The site on MJ0327, an uncharacterized protein from Methanocaldococcus jannaschii, mixes nonpolar side chains with acids and lysines across a short helix and the neighboring strands and loops. A binder has to cover the nonpolar surface while offering partners to the charged groups and backbone atoms it takes away from water. All structures and binding effects described here come from computation, and none has been measured in a laboratory.

Target sequence: MINMKVAISMDVDKISNSFEDCKYFLIVRIDDNEVKSTKVIFNDESGKKSIVKENVNAIICKNISEENYKKFSKKIEIYHAEGDDVDKNISLFIEGELSKISNP

Starting antibody Fv: VH: EVQLLESGGGLVQPGGSLRLSCAASGFTISSYGMSWVRQAPGKGLEWVSSILINSKYTYYADSVKGRFTISRDNSKNTLYLQMNSLRAEDTAVYYCARPASELYNSDRNSIVWGQGTTVTVSS VL: QAVLTQPASLSASPGASASLTCTLRSGISVDSYQIYWYQQKPGSPPQYLLRYESESNKQQGSGVPSRFSGSKDASANAGILLISGLQSEDEADYYCMIKQSGRRVFGGGTKLTVL

A model of the two together, with the target as the first chain:
Amino acid sequence: MINMKVAISMDVDKISNSFEDCKYFLIVRIDDNEVKSTKVIFNDESGKKSIVKENVNAIICKNISEENYKKFSKKIEIYHAEGDDVDKNISLFIEGELSKISNP
Amino acid sequence: EVQLLESGGGLVQPGGSLRLSCAASGFTISSYGMSWVRQAPGKGLEWVSSILINSKYTYYADSVKGRFTISRDNSKNTLYLQMNSLRAEDTAVYYCARPASELYNSDRNSIVWGQGTTVTVSS
Amino acid sequence: QAVLTQPASLSASPGASASLTCTLRSGISVDSYQIYWYQQKPGSPPQYLLRYESESNKQQGSGVPSRFSGSKDASANAGILLISGLQSEDEADYYCMIKQSGRRVFGGGTKLTVL
């Protein structure tokens, strides 16, 4: 996996149950199958606009509203998280093991 | 040339144990997720187990969970399957496979199967 | 309920086309998965043919002729392997597979006969 950016919807140290109500987004840059850097964007009105500006390739979340799915899915692939462990889901994503959300 | 060679199969009694090995050549095993797939005589393919690049994460079919353990030794470029408490229904040819592990473009020529090793569980 | 369902057998004439289906059970959508296809001839290990997610995200296996192609029929919730210009050497068992969060699920396989 080369030069990928992924946004993960977060509460404290776990993947949030809600994309809309998460505390923050963790922006993870992956290159050569390794996490190279991370960046935090707080979930406020400015932060949701900033996710678009980050040019992420994908979103990992447990649940997403139909409204937000339609908003982001045109340009960003949205993946269903398996549980709430961040490291596990990053590992699953790197290896193409997560399924896409197609009908929120 | 990318190759996978399985070994360690044989005849074993129910309740017994075997360790299968899969020697990889032409690529570095630590850079890929790896899998075991089996095929009982006259039957279809059944996935058994997978290990991610981060070897902390392993996955098992329900039929083998708790009895089989997947692992690898990166210094030997070798994948293993430890099979305990073997049952007659574990009788199969066991293949190791390097599945397409990458989401984007890098898996175009990377999916490889070994020739298989036969495990027979019989009284 | 099987996660992936394939017809047990299919027959087609040399030179014709065969359309092999891989139907996902209700509750999961073909649009969410890459569909992997494998060919197996008697006495041999399986061989990777191709994977298909969309026209912009697909892969042909090394050395696999272009007459093998993948697609999806969303209304049938199915992946499709199309083999055009059938040759006698295409007589084999064909398996589909999907990845589900670290797990793999194979279909039961289709035996293709070229008559």
């Amino acid at each position: 996996m080369i030069n990928m950016k992924v946004a993960i919807s977060m509460d404290v140290d776990k993947i949030s149950n809600s994309f809309e109500d998460c505390k923050y987004f963790l922006i993870v840059r992956i290159d050569d199958n390794e996490v190279k850097s991370t960046k935090v964007i707080f979930n406020d009105e400015s932060g949701k606009k900033s996710i678009v500006k980050e040019n992420v390739n994908a979103i990992i979340c447990k649940n997403i509203s139909e409204e937000n799915y339609k908003k982001f899915s045109k340009k960003i692939e949205i993946y269903h998280a398996e549980g709430d462990d961040v490291d596990k889901n990053i590992s699953l994503f790197i290896e193409g093991e997560l399924s896409k959300i197609s009908n929120p | 040339e990318v190759q996978l060679l399985e070994s360690g199969g044989g005849l074993v009694q129910p309740g017994g144990s075997l360790r299968l090995s899969c020697a990889a050549s032409g690529f570095t095993i630590s850079s890929y997720g790896m899998s075991w797939v089996r095929q009982a005589p006259g039957k279809g393919l059944e996935w058994v187990s997978s290990i991610l690049i981060n070897s902390k994460y392993t996955y098992y079919a329900d039929s083998v969970k708790g009895r089989f353990t997947i692992s690898r030794d990166n210094s030997k470029n070798t994948l293993y399957l430890q099979m305990n408490s073997l049952r007659a229904e574990d009788t199969a040819v066991y293949y190791c496979a390097r599945p397409a592990s990458e989401l984007y473009n890098s898996d175009r020529n990377s999916i490889v199967w070994g020739q298989g090793t036969t495990v027979t569980v019989s009284s | 309920q099987a996660v992936l369902t394939q017809p047990a057998s299919l027959s087609a004439s040399p030179g014709a086309s065969a359309s092999l289906t891989c139907t996902l059970r209700s509750g999961i959508s073909v649009d969410s998965y890459q569909i992997y296809w494998y060919q197996q001839k008697p006495g041999s290990p399986p061989q990777y043919l191709l994977r298909y997610e969309s026209e912009s995200n697909k892969q042909q296996g090394s050395g696999v002729p272009s007459r093998f192609s993948g697609s999806k029929d969303a209304s049938a919730n199915a992946g499709i392997l199309l083999i055009s210009g059938l040759q006698s050497e295409d007589e084999a068992d064909y398996y589909c597979m999907i990845k589900q969060s670290g797990r793999r699920v194979f279909g039961g396989g289709t035996k293709l006969t070229v008559l």

Numbering is sequential along each chain. Binder residues are marked VH or VL, and unmarked residues belong to the target. In the starting design, the first baseline, VH L52, I53, Y57 and Y59 lie along the target helix from D87 to E95. CDR-H3 reaches M4 and F93, while VL holds the loop from E97 to S102.

## Trial 1: CDR-H2 and CDR-L1

With VH L52N and VL S32Y, the design ranks far lower. In the baseline, the leucine rests against S91, L92 and E95, and the serine hydrogen-bonds to S102 and the K100 backbone. The variant cannot be placed reliably, so lost nonpolar contact and crowding by tyrosine are only possible causes.

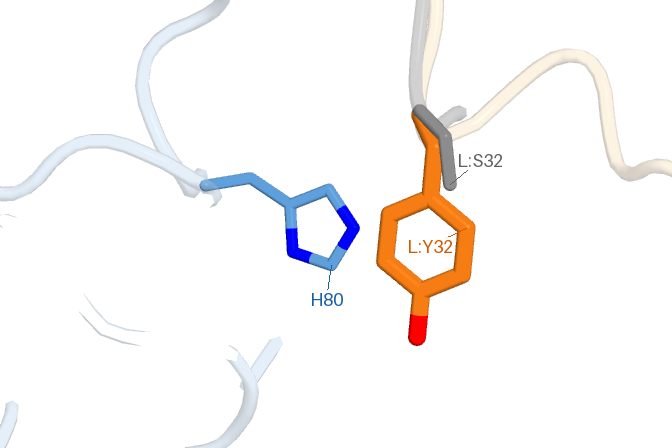
VL S32Y near target H80, with the old binder laid onto the new pose, the old side chain gray, the new one orange and the target blue. Dashes in these pictures mark polar contacts in a single prediction; the discussion ignores those that don't recur across predictions.

## Trial 2: Two basic residues

VH I51R and VH I53K are predicted to be tolerated, ranking about level, and the baseline stays. VH position 51 has no lasting target contact with either residue. The lysine gives up isoleucine's packing against E95 but keeps the backbone hydrogen bond to it, a bond that requires no particular side chain.

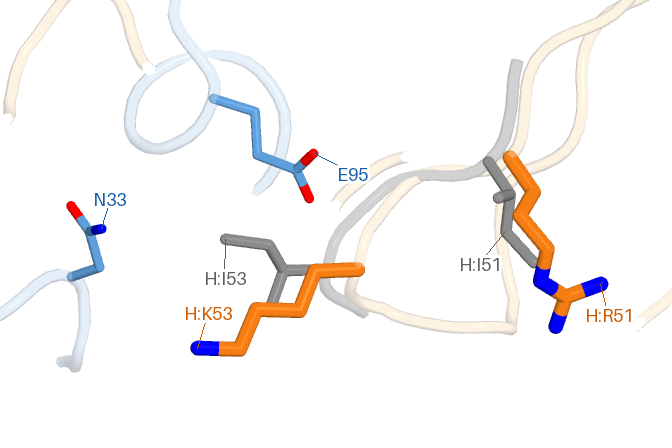
VH I53K and VH I51R with target N33 and E95.

## Trial 3: CDR-H3 and CDR-L1

Combining VH S101Y, VH E102M and VL Y33K gives a poorer predicted binder. The two original VH residues only graze the end of the helix, whereas VL Y33 lies against S99. Removing that ring may be costly, but the new arrangement is too uncertain to tell.

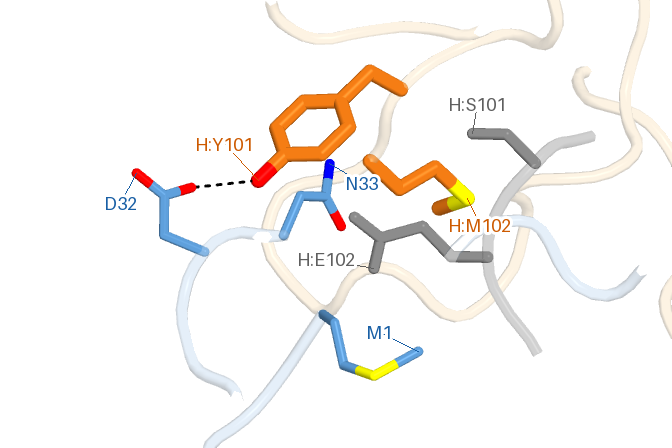
VH S101Y and VH E102M with target M1, D32 and N33, the old binder overlaid on the new pose.

## Trial 4: Two glycines and a tyrosine

VH G33H, VH Y57R and VL G102H are predicted to be severely damaging. VH Y57 normally spans D87, K88 and S91, hydrogen-bonding to D87 and the K88 backbone. VH G33 sits by E95, and the VL G102 backbone bonds to E97, so histidines may lack room. No dependable pose emerges to test this idea.

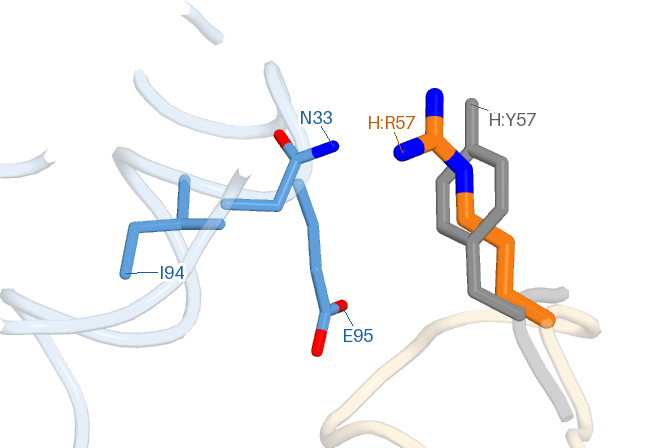
VH Y57R with target N33, I94 and E95, the old binder overlaid on the new pose.

## Trial 5: Polar groups along the helix

The set VH G33N, VH L52N and VH Y59D ranks lower. The binder docks differently: VH N52 hydrogen-bonds to E95 but leaves S91 and L92, VH D59 loses the tyrosine's contact with L92, and VH N33 only brushes the helix. The new bond apparently cannot replace the nonpolar cover over L92.

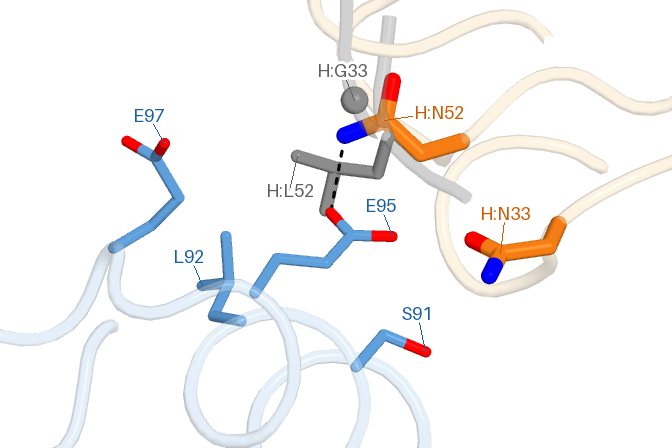
VH L52N and VH G33N with target S91, L92, E95 and E97.

## Trial 6: The CDR-H2 tyrosines

Together, VH Y57H, VH Y59E and VH S101L are predicted to destabilize the complex greatly. Both tyrosines lining the helix are gone, and an acid replaces the ring beside nonpolar L92. That mismatch is a plausible cause, although the new contacts cannot be assigned.

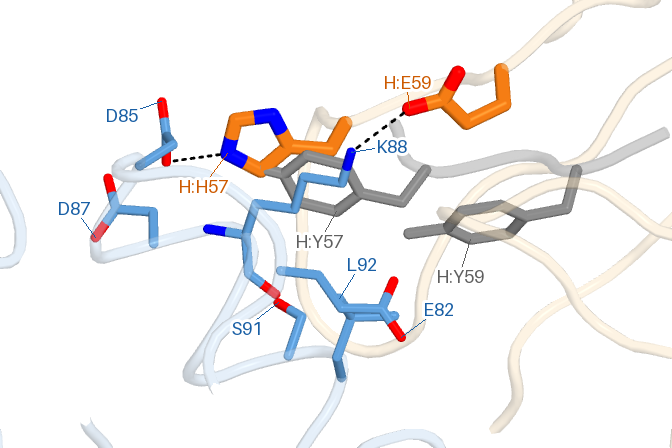
VH Y57H and VH Y59E with target E82, D85, D87, K88, S91 and L92.

## Trial 7: Two alanines and a methionine

VH I53A, VH E102M and VL S101A make a better predicted binder, which becomes the baseline. VH A53 keeps the backbone bond to E95, and VL A101 keeps both the E82 contact and the backbone bond to E97. VH M102 only skims I94, E95 and G96, but replacing an acid near E95 may ease repulsion. Elsewhere, VH N54 gains a hydrogen bond to S91. No single swap can be credited.

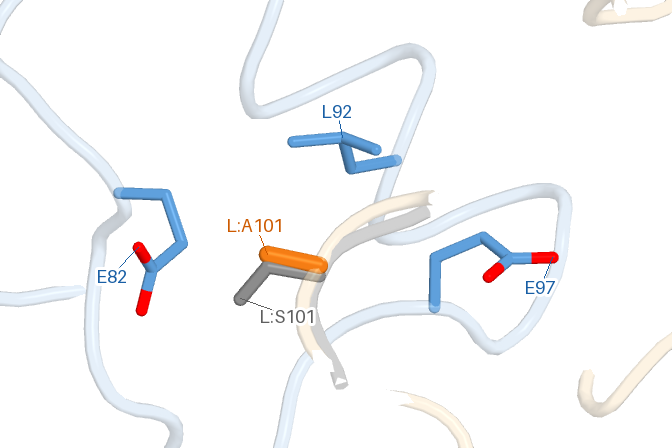
VL S101A with target E82, L92 and E97.

## Trial 8: Arginines in CDR-H2

The design ranks lower with VH A53R, VH K56R and VH T58I. VH R53 adds salt bridges to E34 and E95, VH R56 preserves the lysine's bridge to D87, and VH I58 makes no steady contact. However, hydrogen bonds from VH N54 to S91 and VL G102 to E97 disappear. The added ion pairs may not repay those losses and the cost of shedding water.

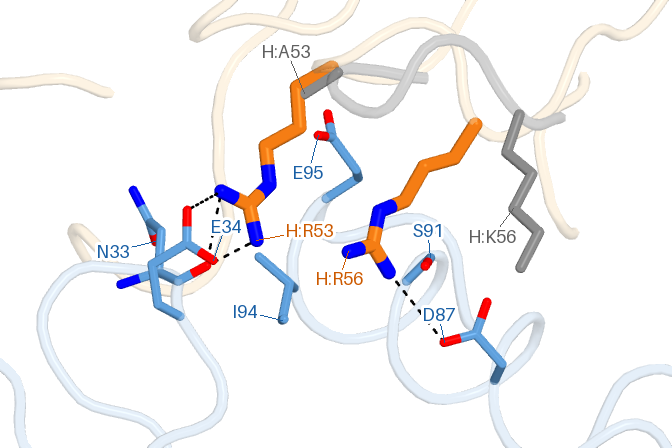
VH A53R and VH K56R with target N33, E34, D87 and E95.

## Trial 9: Polar swaps in three loops

A far poorer predicted binder results from VH Y57N, VH M102H and VL K99N. Asparagine is probably too short to reproduce the tyrosine's grip on the helix, and it cannot form the salt bridge that VL K99 makes with E97. The variant's placement is unresolved, leaving the histidine's role unknown.

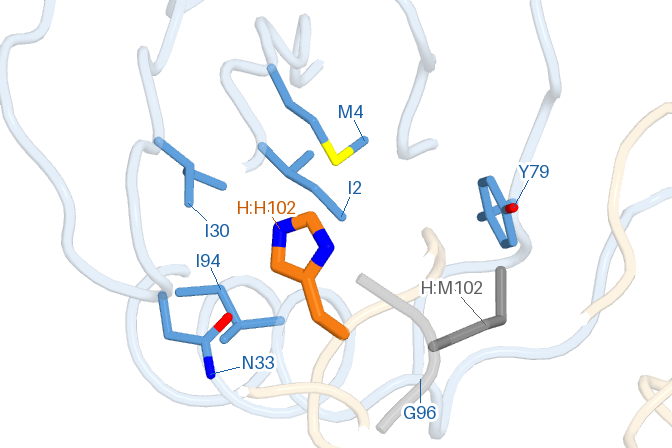
VH M102H with target I2, M4, I30, Y79 and I94.

## Trial 10: Redistributing aromatic rings

VH L52Y, VH Y59Q and VL A101Y rank much lower as a set. Large rings replace the leucine against S91 and E95 and the alanine against E82, while L92 loses its tyrosine partner. Crowding and lost packing are reasonable guesses, with no trustworthy pose to confirm them.

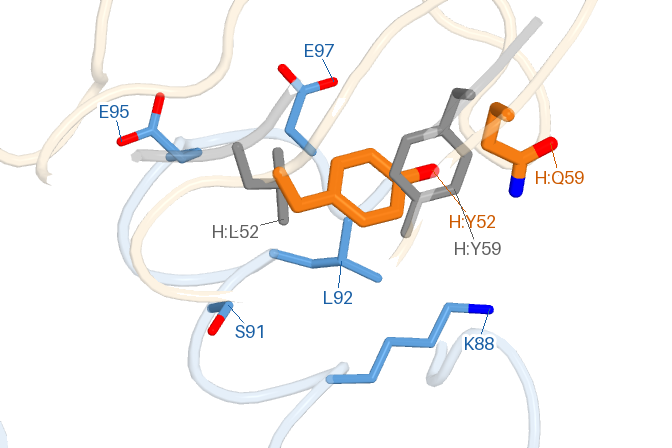
VH L52Y and VH Y59Q with target K88, S91, L92, E95 and E97.

## Trial 11: Around the rim

The swaps VH K56H, VH L103M and VL S29L are predicted to be damaging. Histidine loses the D87 salt bridge, and neighboring VH N54 and VH Y57 lose hydrogen bonds to the helix. Methionine touches Y79 and G96 where leucine covers M4, F93 and I94. A new contact between VL L29 and N103 seems insufficient compensation.

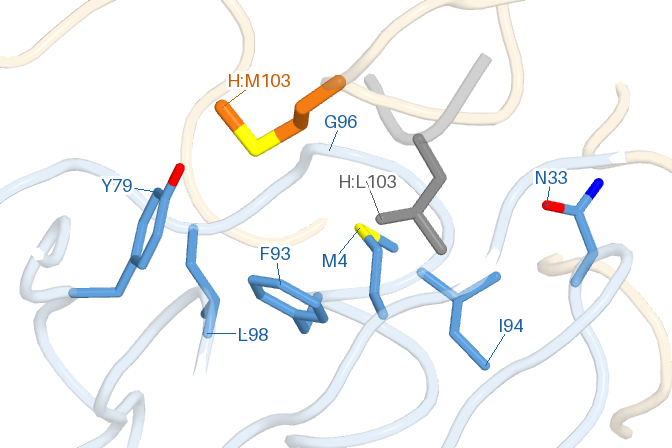
VH L103M with target M4, Y79, F93, I94 and G96.

## Trial 12: CDR-H3 and CDR-L3

VH L103F, VL R103Y and VL R104K are predicted to stabilize the complex, and all enter the baseline. Phenylalanine meets the same M4, F93 and I94 as leucine, perhaps covering them more fully. VL K104 retains the E97 salt bridge, while VL Y103 only brushes that acid. VL K99 also gains a hydrogen bond to the E95 backbone. This trial does not separate the swaps' contributions.

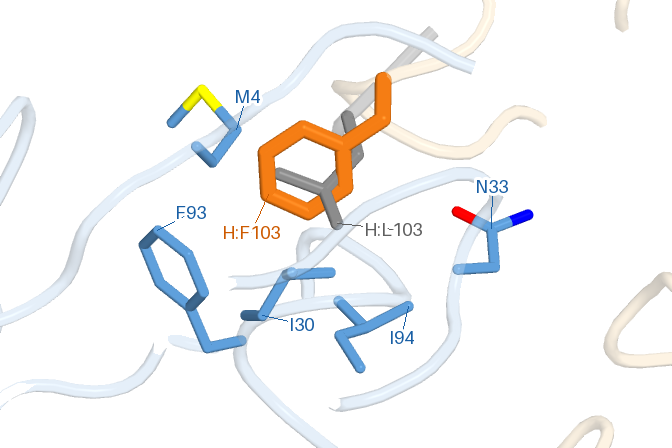
VH L103F with target M4, I30, N33, F93 and I94.

## Trial 13: CDR-H3 and CDR-L2

With VH S101T, VL E53D and VL N57M, the design ranks slightly higher and becomes the baseline. Threonine trades serine's bond to the I94 backbone for packing and a hydrogen bond with N33, and VH M102 settles against Y79 and I94. The shorter VL D53 keeps the K100 salt bridge without approaching acidic E77, which VL M57 now lies against. Lost CDR-H2 bonds, including the bridge from VH K56 to D87, may limit the gain.

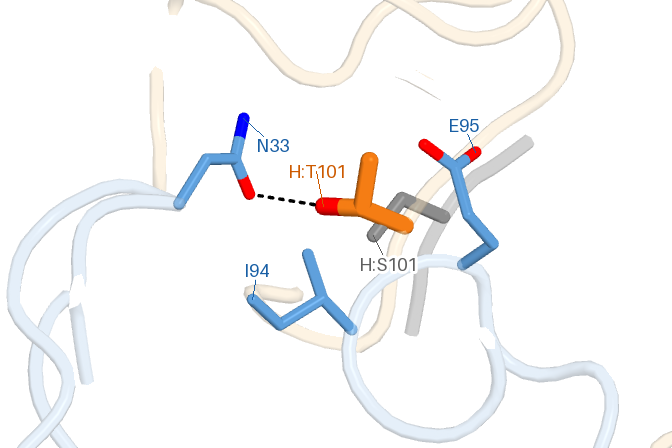
VH S101T with target N33, I94 and E95.

## Trial 14: The VL edge

VL S29N and VL M57R leave the ranking essentially unchanged and are not carried forward. Asparagine, like serine, hardly reaches S102. Arginine turns the E77 contact into a salt bridge, but VL D53 now sits near that same acid and VH G33 loses a backbone bond to E95. These effects may cancel.

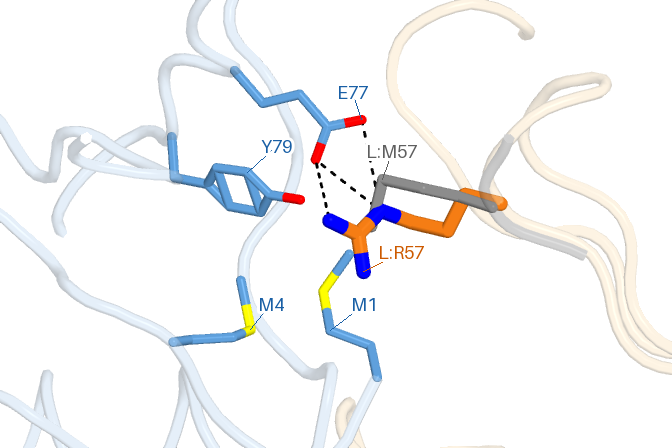
VL M57R with target M1, M4, E77 and Y79.

## Trial 15: Arginines in CDR-L3

Restoring the original residues through VL Y103R and VL K104R gives a poorer predicted binder. Their contacts do not explain it, since VL position 103 still grazes E97 and VL position 104 still bridges to it. Elsewhere, bonds are both gained and lost. The comparison does support the tyrosine and lysine as a pair, separately from VH F103.

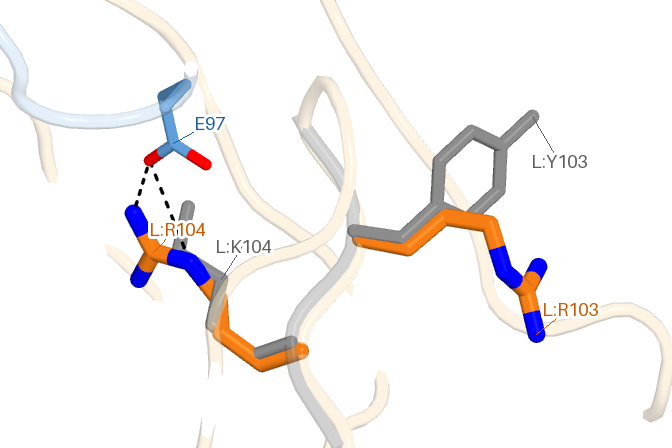
VL K104R and VL Y103R with target E97.

## Trial 16: Two VH isoleucines

VH I29F and VH I111V are predicted to be slightly advantageous and join the baseline. Neither position holds a target contact before or after, so any effect is probably indirect, through loop shape. VH N54 and VH K56 recover their bonds to S91 and D87, while CDR-H3 gives up some contact with D32 and I94.

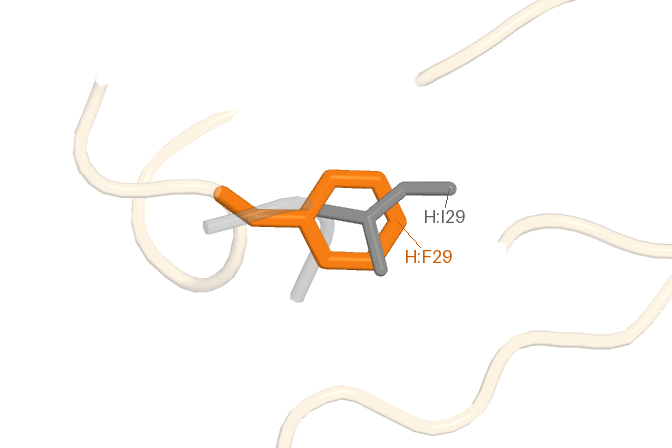
VH I29F, with no target residue near enough to draw.

## Trial 17: CDR-H3 and CDR-L3 again

The combination of VH M102V, VL A101G and VL K104R is predicted to destabilize the complex. Valine keeps M4, F93 and I94 but falls short of Y79 and G96. Glycine loses the E82 contact, and adjacent VL G102 loses its bond to E97. Thinner packing is a likely contributor. The arginine keeps the E97 bridge, but it also appears in trial 15 and may share the blame.

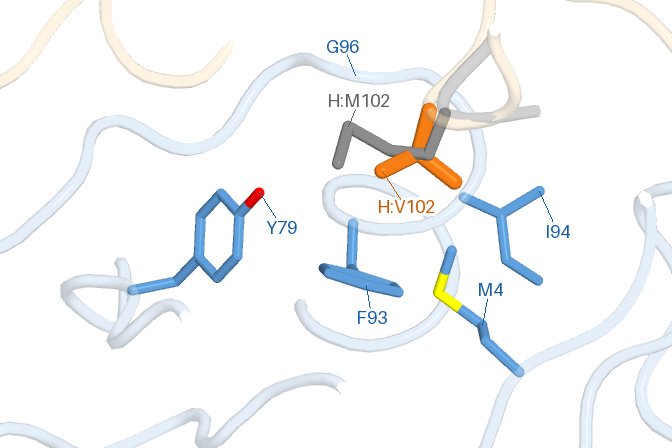
VH M102V with target M4, Y79, F93, I94 and G96.

## Trial 18: A charge pair in CDR-H3

VH A100E with VH T101K ranks lower. Glutamate stays at the fringe of E95, where like charges could repel. Lysine still touches N33 but lacks threonine's hydrogen bond. VH F103 also leaves I30 and N33, and VH R108 loses its D32 salt bridge, suggesting that the loop shifts.

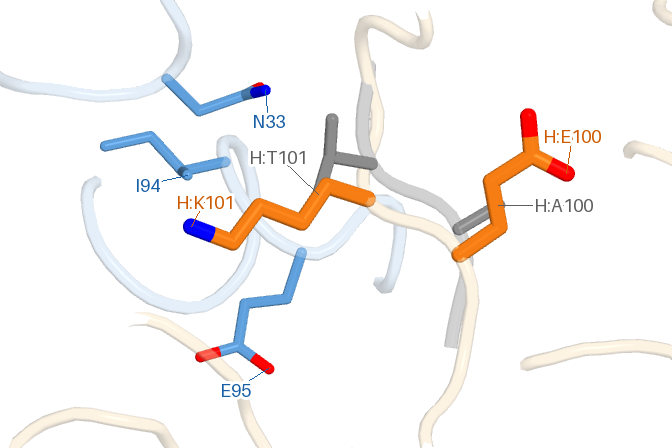
VH T101K and VH A100E with target N33, I94 and E95.

## The resulting design

The best design overall is the baseline set in trial 16, which ranks far higher than the start and has a confidently predicted interface. It carries I29F, I53A, S101T, E102M, L103F and I111V in VH, and E53D, N57M, S101A, R103Y and R104K in VL.

Final sequence: VH: EVQLLESGGGLVQPGGSLRLSCAASGFTFSSYGMSWVRQAPGKGLEWVSSILANSKYTYYADSVKGRFTISRDNSKNTLYLQMNSLRAEDTAVYYCARPATMFYNSDRNSVVWGQGTTVTVSS VL: QAVLTQPASLSASPGASASLTCTLRSGISVDSYQIYWYQQKPGSPPQYLLRYDSESMKQQGSGVPSRFSGSKDASANAGILLISGLQSEDEADYYCMIKQAGYKVFGGGTKLTVL

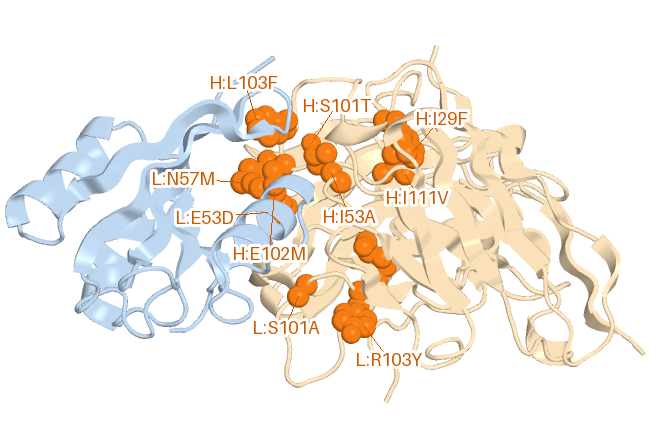
The whole final complex, with the target pale blue, the binder pale orange and side chains that differ from the start as orange spheres.

## What this target wants

Because every trial combines swaps, preferences at single positions remain inferences. Along the helix, the predictions favor nonpolar VH L52 over S91 and L92, tyrosines at VH 57 and 59, and polar partners for D87 in VH N54 and K56. VH position 53 bonds to E95 through its backbone, so alanine suffices.

In CDR-H3, they favor a small hydrogen-bonding residue at VH 101 for N33, followed by long, nonpolar VH M102 and aromatic VH F103 over the patch around M4, I30, Y79 and I94. In VL, they favor small residues at 32, 101 and 102, where the backbone bonds to K100 or E97, and complementary charges, with VL D53 facing K100 and VL K104, alongside VL Y103, facing E97.

The predictions disfavor replacing the CDR-H2 leucine and tyrosines with polar residues, adding bulk at those small VL positions, and placing an acid beside E95. Extra salt bridges from arginine bring no predicted gain in the combinations tried, so preserving packing and backbone hydrogen bonds comes first.